Student: The target is a bacterial lactoylglutathione lyase-like lyase: MEIKKILTRLYVNDINTAIEFYKKLLNQDCDLRFKYTEMNLELAQIGNILILGGNHEALKPFKDTKATFLVDSVIEFREFLLKNDAVIVRDLKKVPTGMNLTVKHLDGTIVEYVEHKNINS

The starting binder is a nanobody: QVQLQESGGGSVQAGGSLRLSCVASGSTSGIFSMDWYRQAPGKQRELVAGIFYNGDTDYGDFVKGRFTISRDNAKNTVYLQMDSLKPEDTAVYYCAANGPPIEGLDYRYWGHGTQVTVSS

Modelled complex:
Amino acid sequence: MEIKKILTRLYVNDINTAIEFYKKLLNQDCDLRFKYTEMNLELAQIGNILILGGNHEALKPFKDTKATFLVDSVIEFREFLLKNDAVIVRDLKKVPTGMNLTVKHLDGTIVEYVEHKNINS
Amino acid sequence: QVQLQESGGGSVQAGGSLRLSCVASGSTSGIFSMDWYRQAPGKQRELVAGIFYNGDTDYGDFVKGRFTISRDNAKNTVYLQMDSLKPEDTAVYYCAANGPPIEGLDYRYWGHGTQVTVSS
């Protein structure tokens, strides 16, 4: 059971201003930036910061989730979390890039656990 | 909406090479990764290769260094260079485009496929 990376989710109305601020704060470039025009939504990642930008309605389906944990095995984390008073929000789901799990921790924090397919040379 | 068009399939003798292309069009700014899959008659569709937005790659175990995925961002095109082809590589090859691993954005679009036939 290993957490490879923790991404803090930020929800903002003005993603351009946020991106410029966090690039300076972290002294890092934007790793990805995607635009979903049909949803009035943008996505950006800078280091361990994952930013979703949009108006209130565009952000509403995502806003309750506070973090993304990149992990080695969502199956193993699921077992651990259930034994430690977590509640399943969205159970194990095979997605194109691997497998995902969304849970509410014992303290009420909602986290999406993500396992990517292996990357090799 | 993302549209994918494969090309470059065809017939080749065993030991030969082919290069497949997949051109993405439409709402391409949100593509997290692109894959090649293949499906032979009566078999399940299987991952051949994938390439992520950051250039990282992944390959199916059966590839064993014979195939190489790459992309040309200027052309929104992903390639599969297939070398040392064997008759067991005969299949329809499909391109796929994937959204990021975020609930609500984790979509997948498929191309129509291109036939690869390898004769002995």
């Amino acid at each position: 059971m290993e957490i490879k990376k923790i991404l803090t989710r930020l929800y903002v109305n003005d993603i351009n201003t946020a991106i410029e601020f966090y690039k300076k704060l972290l002294n890092q470039d934007c790793d990805l930036r995607f635009k979903y025009t049909e949803m009035n939504l943008e996505l950006a990642q800078i280091g361990n910061i994952l930013i979703l930008g949009g108006n209130h309605e565009a952000l509403k389906p995502f806003k309750d989730t506070k973090a993304t944990f990149l992990v080695d095995s969502v199956i193993e984390f699921r077992e651990f979390l259930l034994k430690n008073d977590a509640v399943i929000v969205r159970d194990l789901k095979k997605v194109p890039t691997g497998m995902n799990l969304t849970v509410k921790h014992l303290d009420g924090t909602i986290v999406e656990y993500v396992e990517h397919k292996n990357i090799n040379s | 909406q993302v549209q994918l068009q494969e090309s470059g399939g065809g017939s080749v003798q065993a030991g030969g090479s082919l290069r497949l292309s997949c051109v993405a069009s439409g709402s391409t700014s949100g593509i997290f990764s692109m894959d090649w899959y293949r499906q032979a008659p009566g078999k399940q569709r299987e991952l051949v290769a994938g390439i992520f937005y950051n250039g990282d790659t992944d390959y199916g175990d059966f590839v064993k260094g014979r195939f190489t995925i790459s992309r040309d961002n200027a052309k929104n095109t992903v390639y599969l260079q297939m070398d040392s082809l064997k008759p067991e590589d005969t299949a329809v090859y499909y391109c796929a485009a994937n959204g990021p691993p975020i609930e609500g954005l984790d979509y997948r679009y498929w191309g129509h496929g291109t036939q690869v036939t390898v004769s002995s």

How does it sit?

Tutor: Mostly through CDR3. Numbering each chain sequentially, its Pro100, Ile102, Leu105 and Tyr107 cover a patch formed by target Tyr36, Met39, Leu43 and Phe62, while its Glu103 and Asp106 form salt bridges with target Arg90. Binder Phe32 and Tyr53 meet target Leu32 and Phe34. Every structure and binding outcome here comes from computation rather than measurement.

Student: Would D56E in CDR2 make the binder better?

Tutor: Probably not; predicted binding looks unchanged. Neither acid keeps steady contact with the target, so the extra length seems to add nothing. The starting design remains the reference, our best so far.

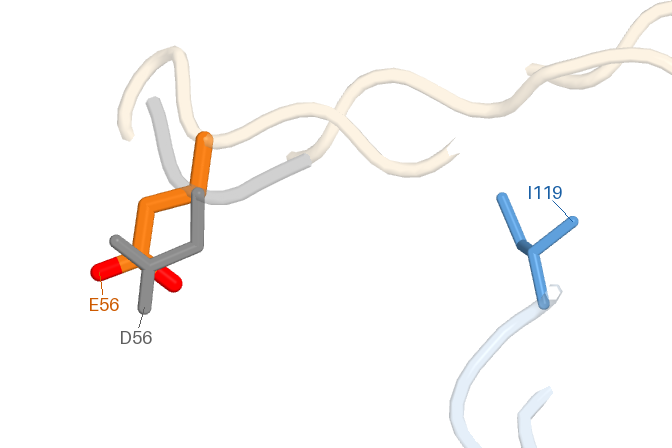
D56E near target Ile119, with the old side chain gray, the new one orange and the target blue. These views use one predicted model apiece and draw its polar contacts as dashes; a bond that most other predictions lack is treated as absent in the text.

Student: What is the expected effect of D106Y in CDR3?

Tutor: It is expected to enhance binding, and becomes the reference. Tyrosine gives up the salt bridge to target Arg90 but rests against Pro96 as well as Val95, a nonpolar surface that plausibly suits a ring. The pose also shifts, bringing binder Phe52 against target His116, so the gain may not be purely local.

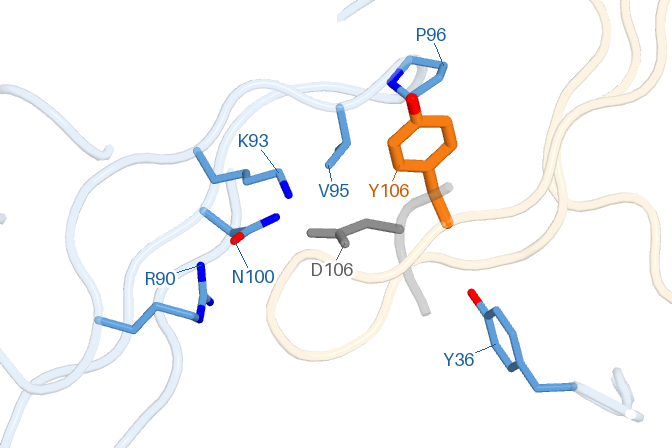
D106Y with target Arg90, Val95 and Pro96.

Student: Would dropping D56R from the panel mean missing a better binder?

Tutor: No; predicted binding falls sharply. Binder Asp56 has no stable partner, yet with arginine the complex cannot be placed reliably. The charge reversal may matter, but the contacts don't explain it.

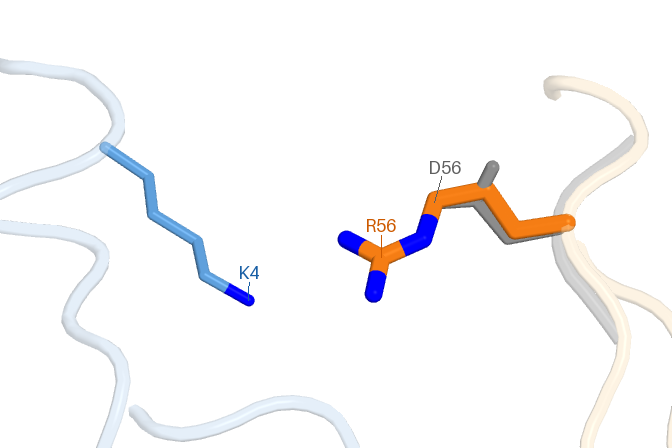
D56R laid onto the earlier design's pose, near target Lys4.

Student: Would F52S/Y106P improve things?

Tutor: Probably not; the prediction is far worse, with no dependable pose. The variant removes the CDR2 ring touching target His116 and the CDR3 ring covering target Val95 and Pro96. Proline also constrains the backbone, but either edit could be responsible.

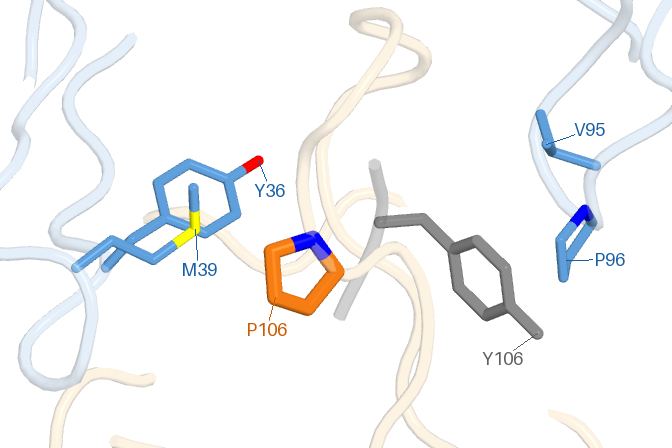
Y106P with target Val95 and Pro96.

Student: What should I expect from F52L?

Tutor: Weaker predicted binding. Leucine still reaches target His116, though perhaps less snugly than a flat ring does. Elsewhere, binder Glu103 loses its hydrogen bond to target Thr102.

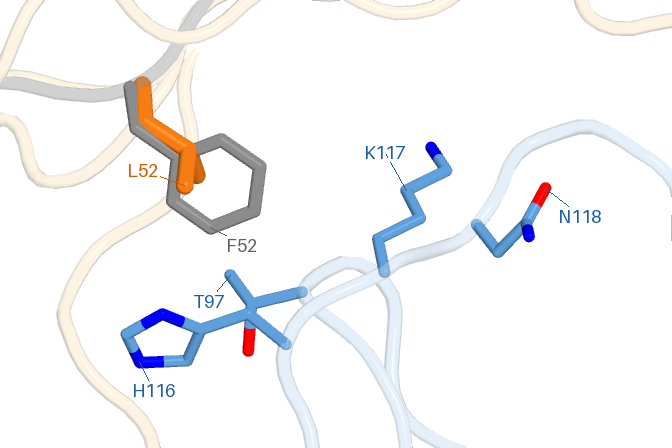
F52L with target Thr97, His116, Lys117 and Asn118.

Student: I'm tempted to drop Y107E in CDR3. Would I miss anything?

Tutor: No, drop it; modelled binding declines steeply. Glutamate still touches target Phe34 and Tyr36 and even adds hydrogen bonds to Thr37. These apparently cannot repay the cost of putting a charge against two aromatic rings.

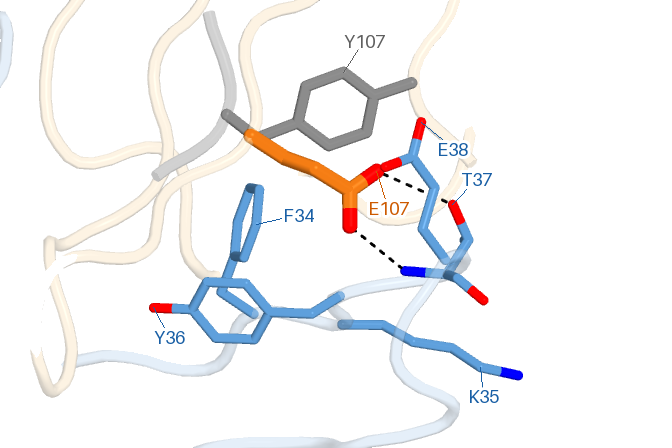
Y107E with target Phe34, Tyr36 and Thr37.

Student: Would G104A in CDR3 help?

Tutor: Probably not; it is predicted to be much worse. Glycine only brushes the target around Arg90 and Lys93. Alanine presses against that lysine, while binder Ile102 loses target Leu52. The loop may need glycine's small size or backbone freedom.

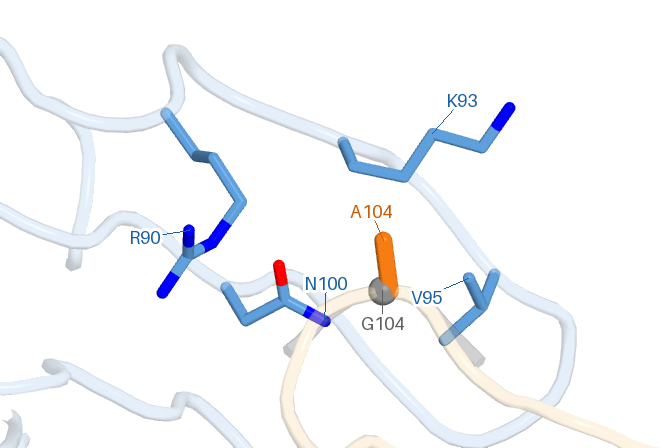
G104A with target Arg90, Lys93, Val95 and Asn100.

Student: How is F52T expected to affect binding?

Tutor: It is expected to diminish it greatly, and no trustworthy pose emerges. A short polar side chain presumably cannot replace the ring against target His116.

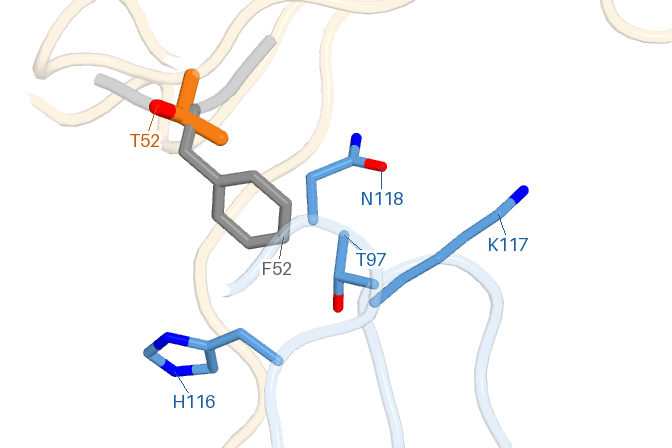
F52T with target Thr97, His116, Lys117 and Asn118.

Student: Would skipping Y106I cost me a better binder?

Tutor: No; computed binding is far poorer. Isoleucine keeps the contacts with target Val95 and Pro96, but binder Leu47 and Asp58 lose interactions with target Asn118. Being nonpolar seems insufficient here; tyrosine's shape may support the whole pose.

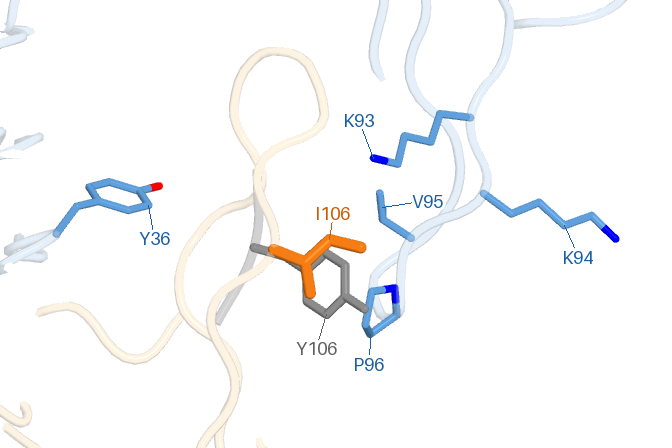
Y106I with target Val95 and Pro96.

Student: Would E103M/Y107V make a better binder?

Tutor: Probably not; it looks far worse in the model. Methionine touches target Tyr36, Leu52 and Phe62 but forfeits glutamate's salt bridges to target Arg9 and Arg90 and hydrogen bonds to Thr65 and Thr102. Valine keeps target Phe34 but loses Tyr36. Both losses could matter.

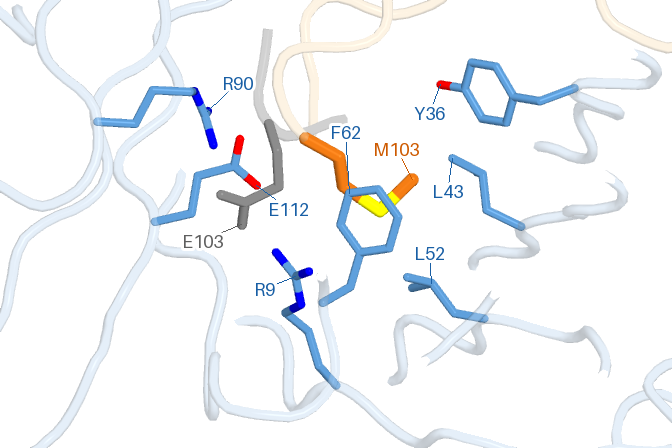
E103M with target Arg9, Phe62, Arg90 and Glu112.

Student: What is the forecast for S29Y/N98T?

Tutor: Binding is expected to weaken greatly. In CDR1, serine grazes target Leu32 and Arg33, whereas tyrosine lies against Cys30 and Arg33. In CDR3, threonine keeps asparagine's contact with target Thr97. Hydrogen bonds to target Gln45 and Asn118 disappear elsewhere, suggesting a disturbed fit that cannot be pinned on either edit.

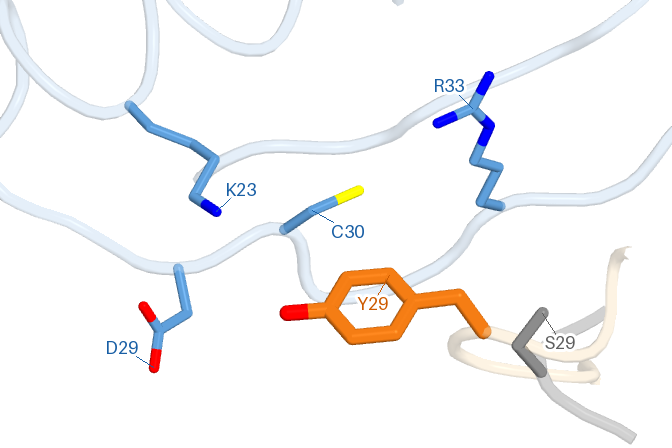
S29Y with target Cys30 and Arg33.

Student: If I drop P100Y/Y107L, do I miss a better binder?

Tutor: Yes, keep it; it is predicted to bind better and becomes the reference. Binder Tyr100 retains proline's contacts with target Leu32 and Phe34, reaches Leu43 and Leu50, and hydrogen-bonds to Gln45. Binder Leu107 still covers target Phe34 and Tyr36. Fuller packing may explain the gain, though neither edit is tested alone. It comes despite binder Glu103 losing its salt bridge to target Arg90 and hydrogen bond to Thr102.

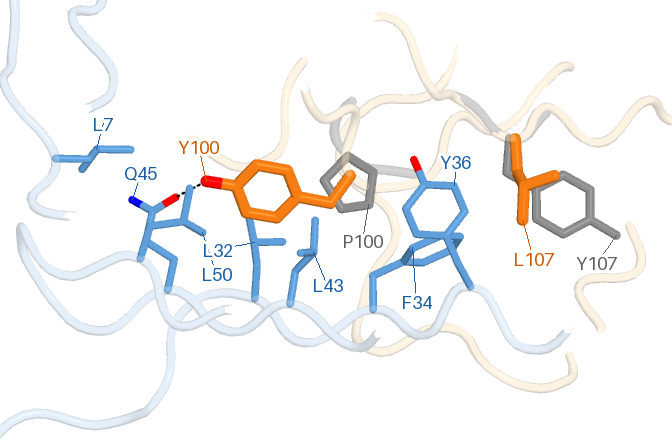
P100Y/Y107L with target Leu32, Phe34, Tyr36, Leu43, Gln45 and Leu50.

Student: Would D58E in CDR2 be an improvement?

Tutor: Probably not; predicted binding is worse. Glutamate gains a salt bridge with target Lys117 but loses aspartate's hydrogen bond to the Asn118 backbone and its contact with Ile119. The shorter acid seems to fit this target segment better.

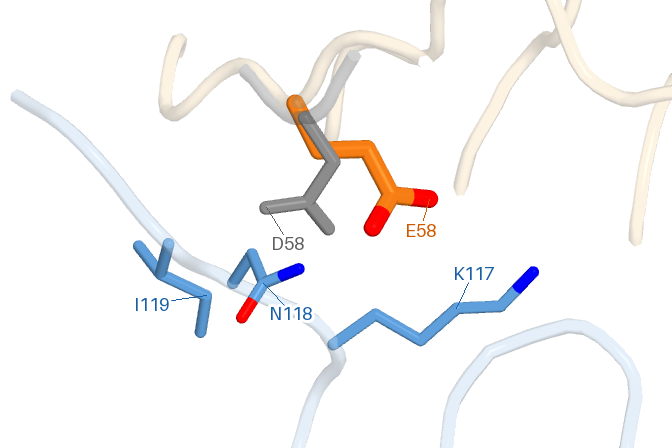
D58E with target Lys117, Asn118 and Ile119.

Student: What does F52L do on this reference?

Tutor: It is expected to diminish binding sharply. Phenylalanine now lies against target His116 and Lys117, while leucine scarcely reaches the histidine. Binder Tyr53 and Asp58 also lose hydrogen bonds, so the ring may help seat CDR2.

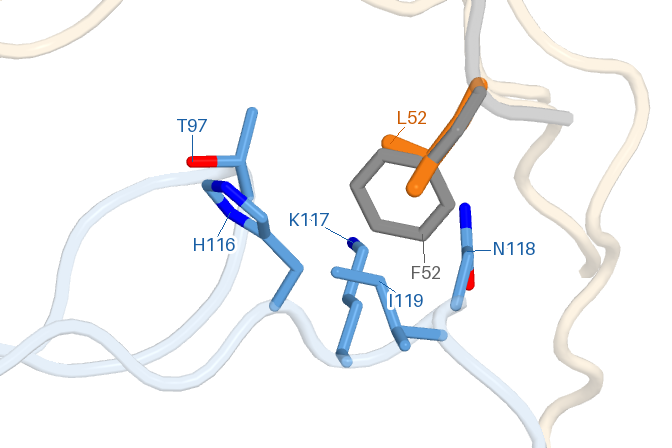
F52L with target His116, Lys117 and Asn118.

Student: Would I miss anything by leaving out N98I?

Tutor: Yes; modelled binding improves, and this variant becomes the reference. Asparagine touches target Thr97, while isoleucine spans both Pro96 and Thr97, probably a better match for proline's nonpolar ring. Binder Leu47 also gains contact with target Ile119.

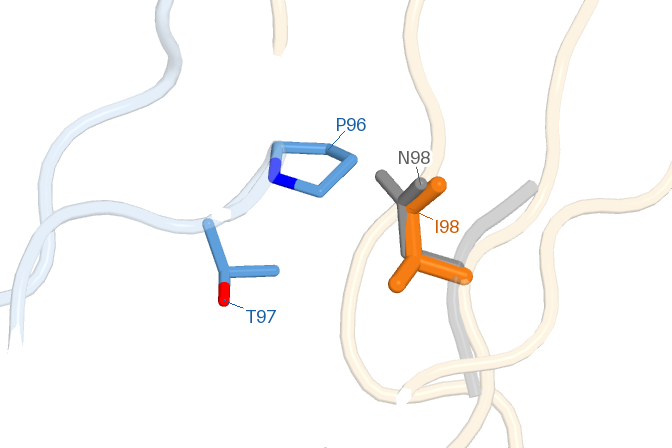
N98I with target Pro96 and Thr97.

Student: Would G99L, next along CDR3, strengthen binding?

Tutor: Probably not; the prediction is far worse. Leucine turns a glancing contact with target Phe34 into real packing, but binder Asp35 and Leu47 lose hydrogen bonds to target Asn118 and Asn120. The added bulk may lever that side of the interface away.

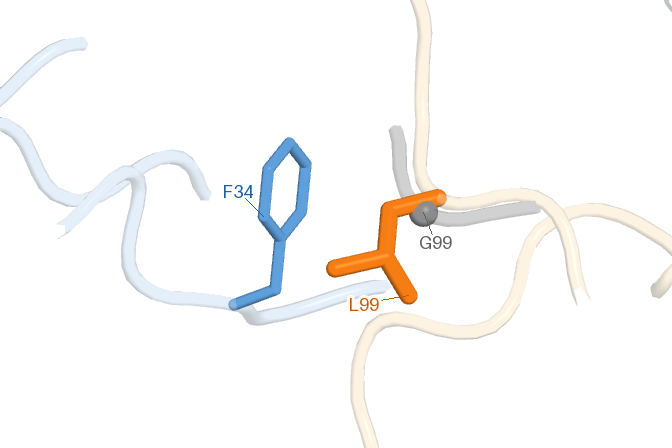
G99L with target Phe34.

Student: What is the expected effect of P101M/E103I?

Tutor: Much weaker predicted binding, with no reliable placement. The variant removes a rigid proline against target Thr97 and the acid paired with target Arg9. Their effects cannot be separated, although both variants that replace binder Glu103 fare badly.

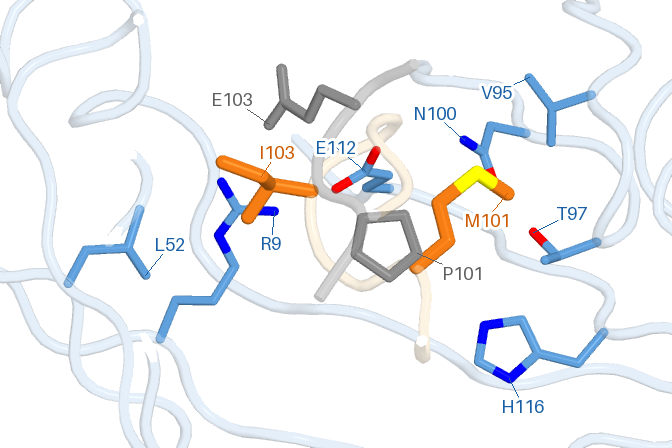
P101M/E103I with target Arg9, Thr97 and Glu112.

Student: Which design is best overall?

Tutor: The one carrying N98I/P100Y/D106Y/Y107L, predicted to bind far better than the start, with a confidently modelled interface: QVQLQESGGGSVQAGGSLRLSCVASGSTSGIFSMDWYRQAPGKQRELVAGIFYNGDTDYGDFVKGRFTISRDNAKNTVYLQMDSLKPEDTAVYYCAAIGYPIEGLYLRYWGHGTQVTVSS

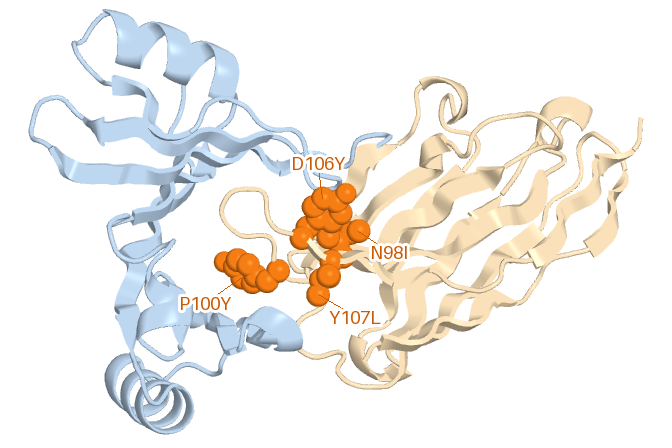
The final complex, with the target pale blue, the binder pale orange and side chains that differ from the start as orange spheres.

Student: So what does this target want from a binder?

Tutor: The predictions favor a CDR3 that covers two largely nonpolar patches. Binder Ile98 and Tyr106 lie over target Val95 to Thr97, while binder Tyr100 and Leu107, favored as a pair, cover the surface around target Phe34. Alongside these, they favor keeping binder Glu103 near target Arg9, an aromatic ring at binder position 52 against target His116, and the short binder Asp58 at target Asn118.

They disfavor enlarging binder Gly99 or Gly104, shrinking its Phe52 or Tyr106, and placing glutamate at 107 or arginine at 56. A new local contact tends not to pay when CDR2 or the framework loses its hold around target Asn118.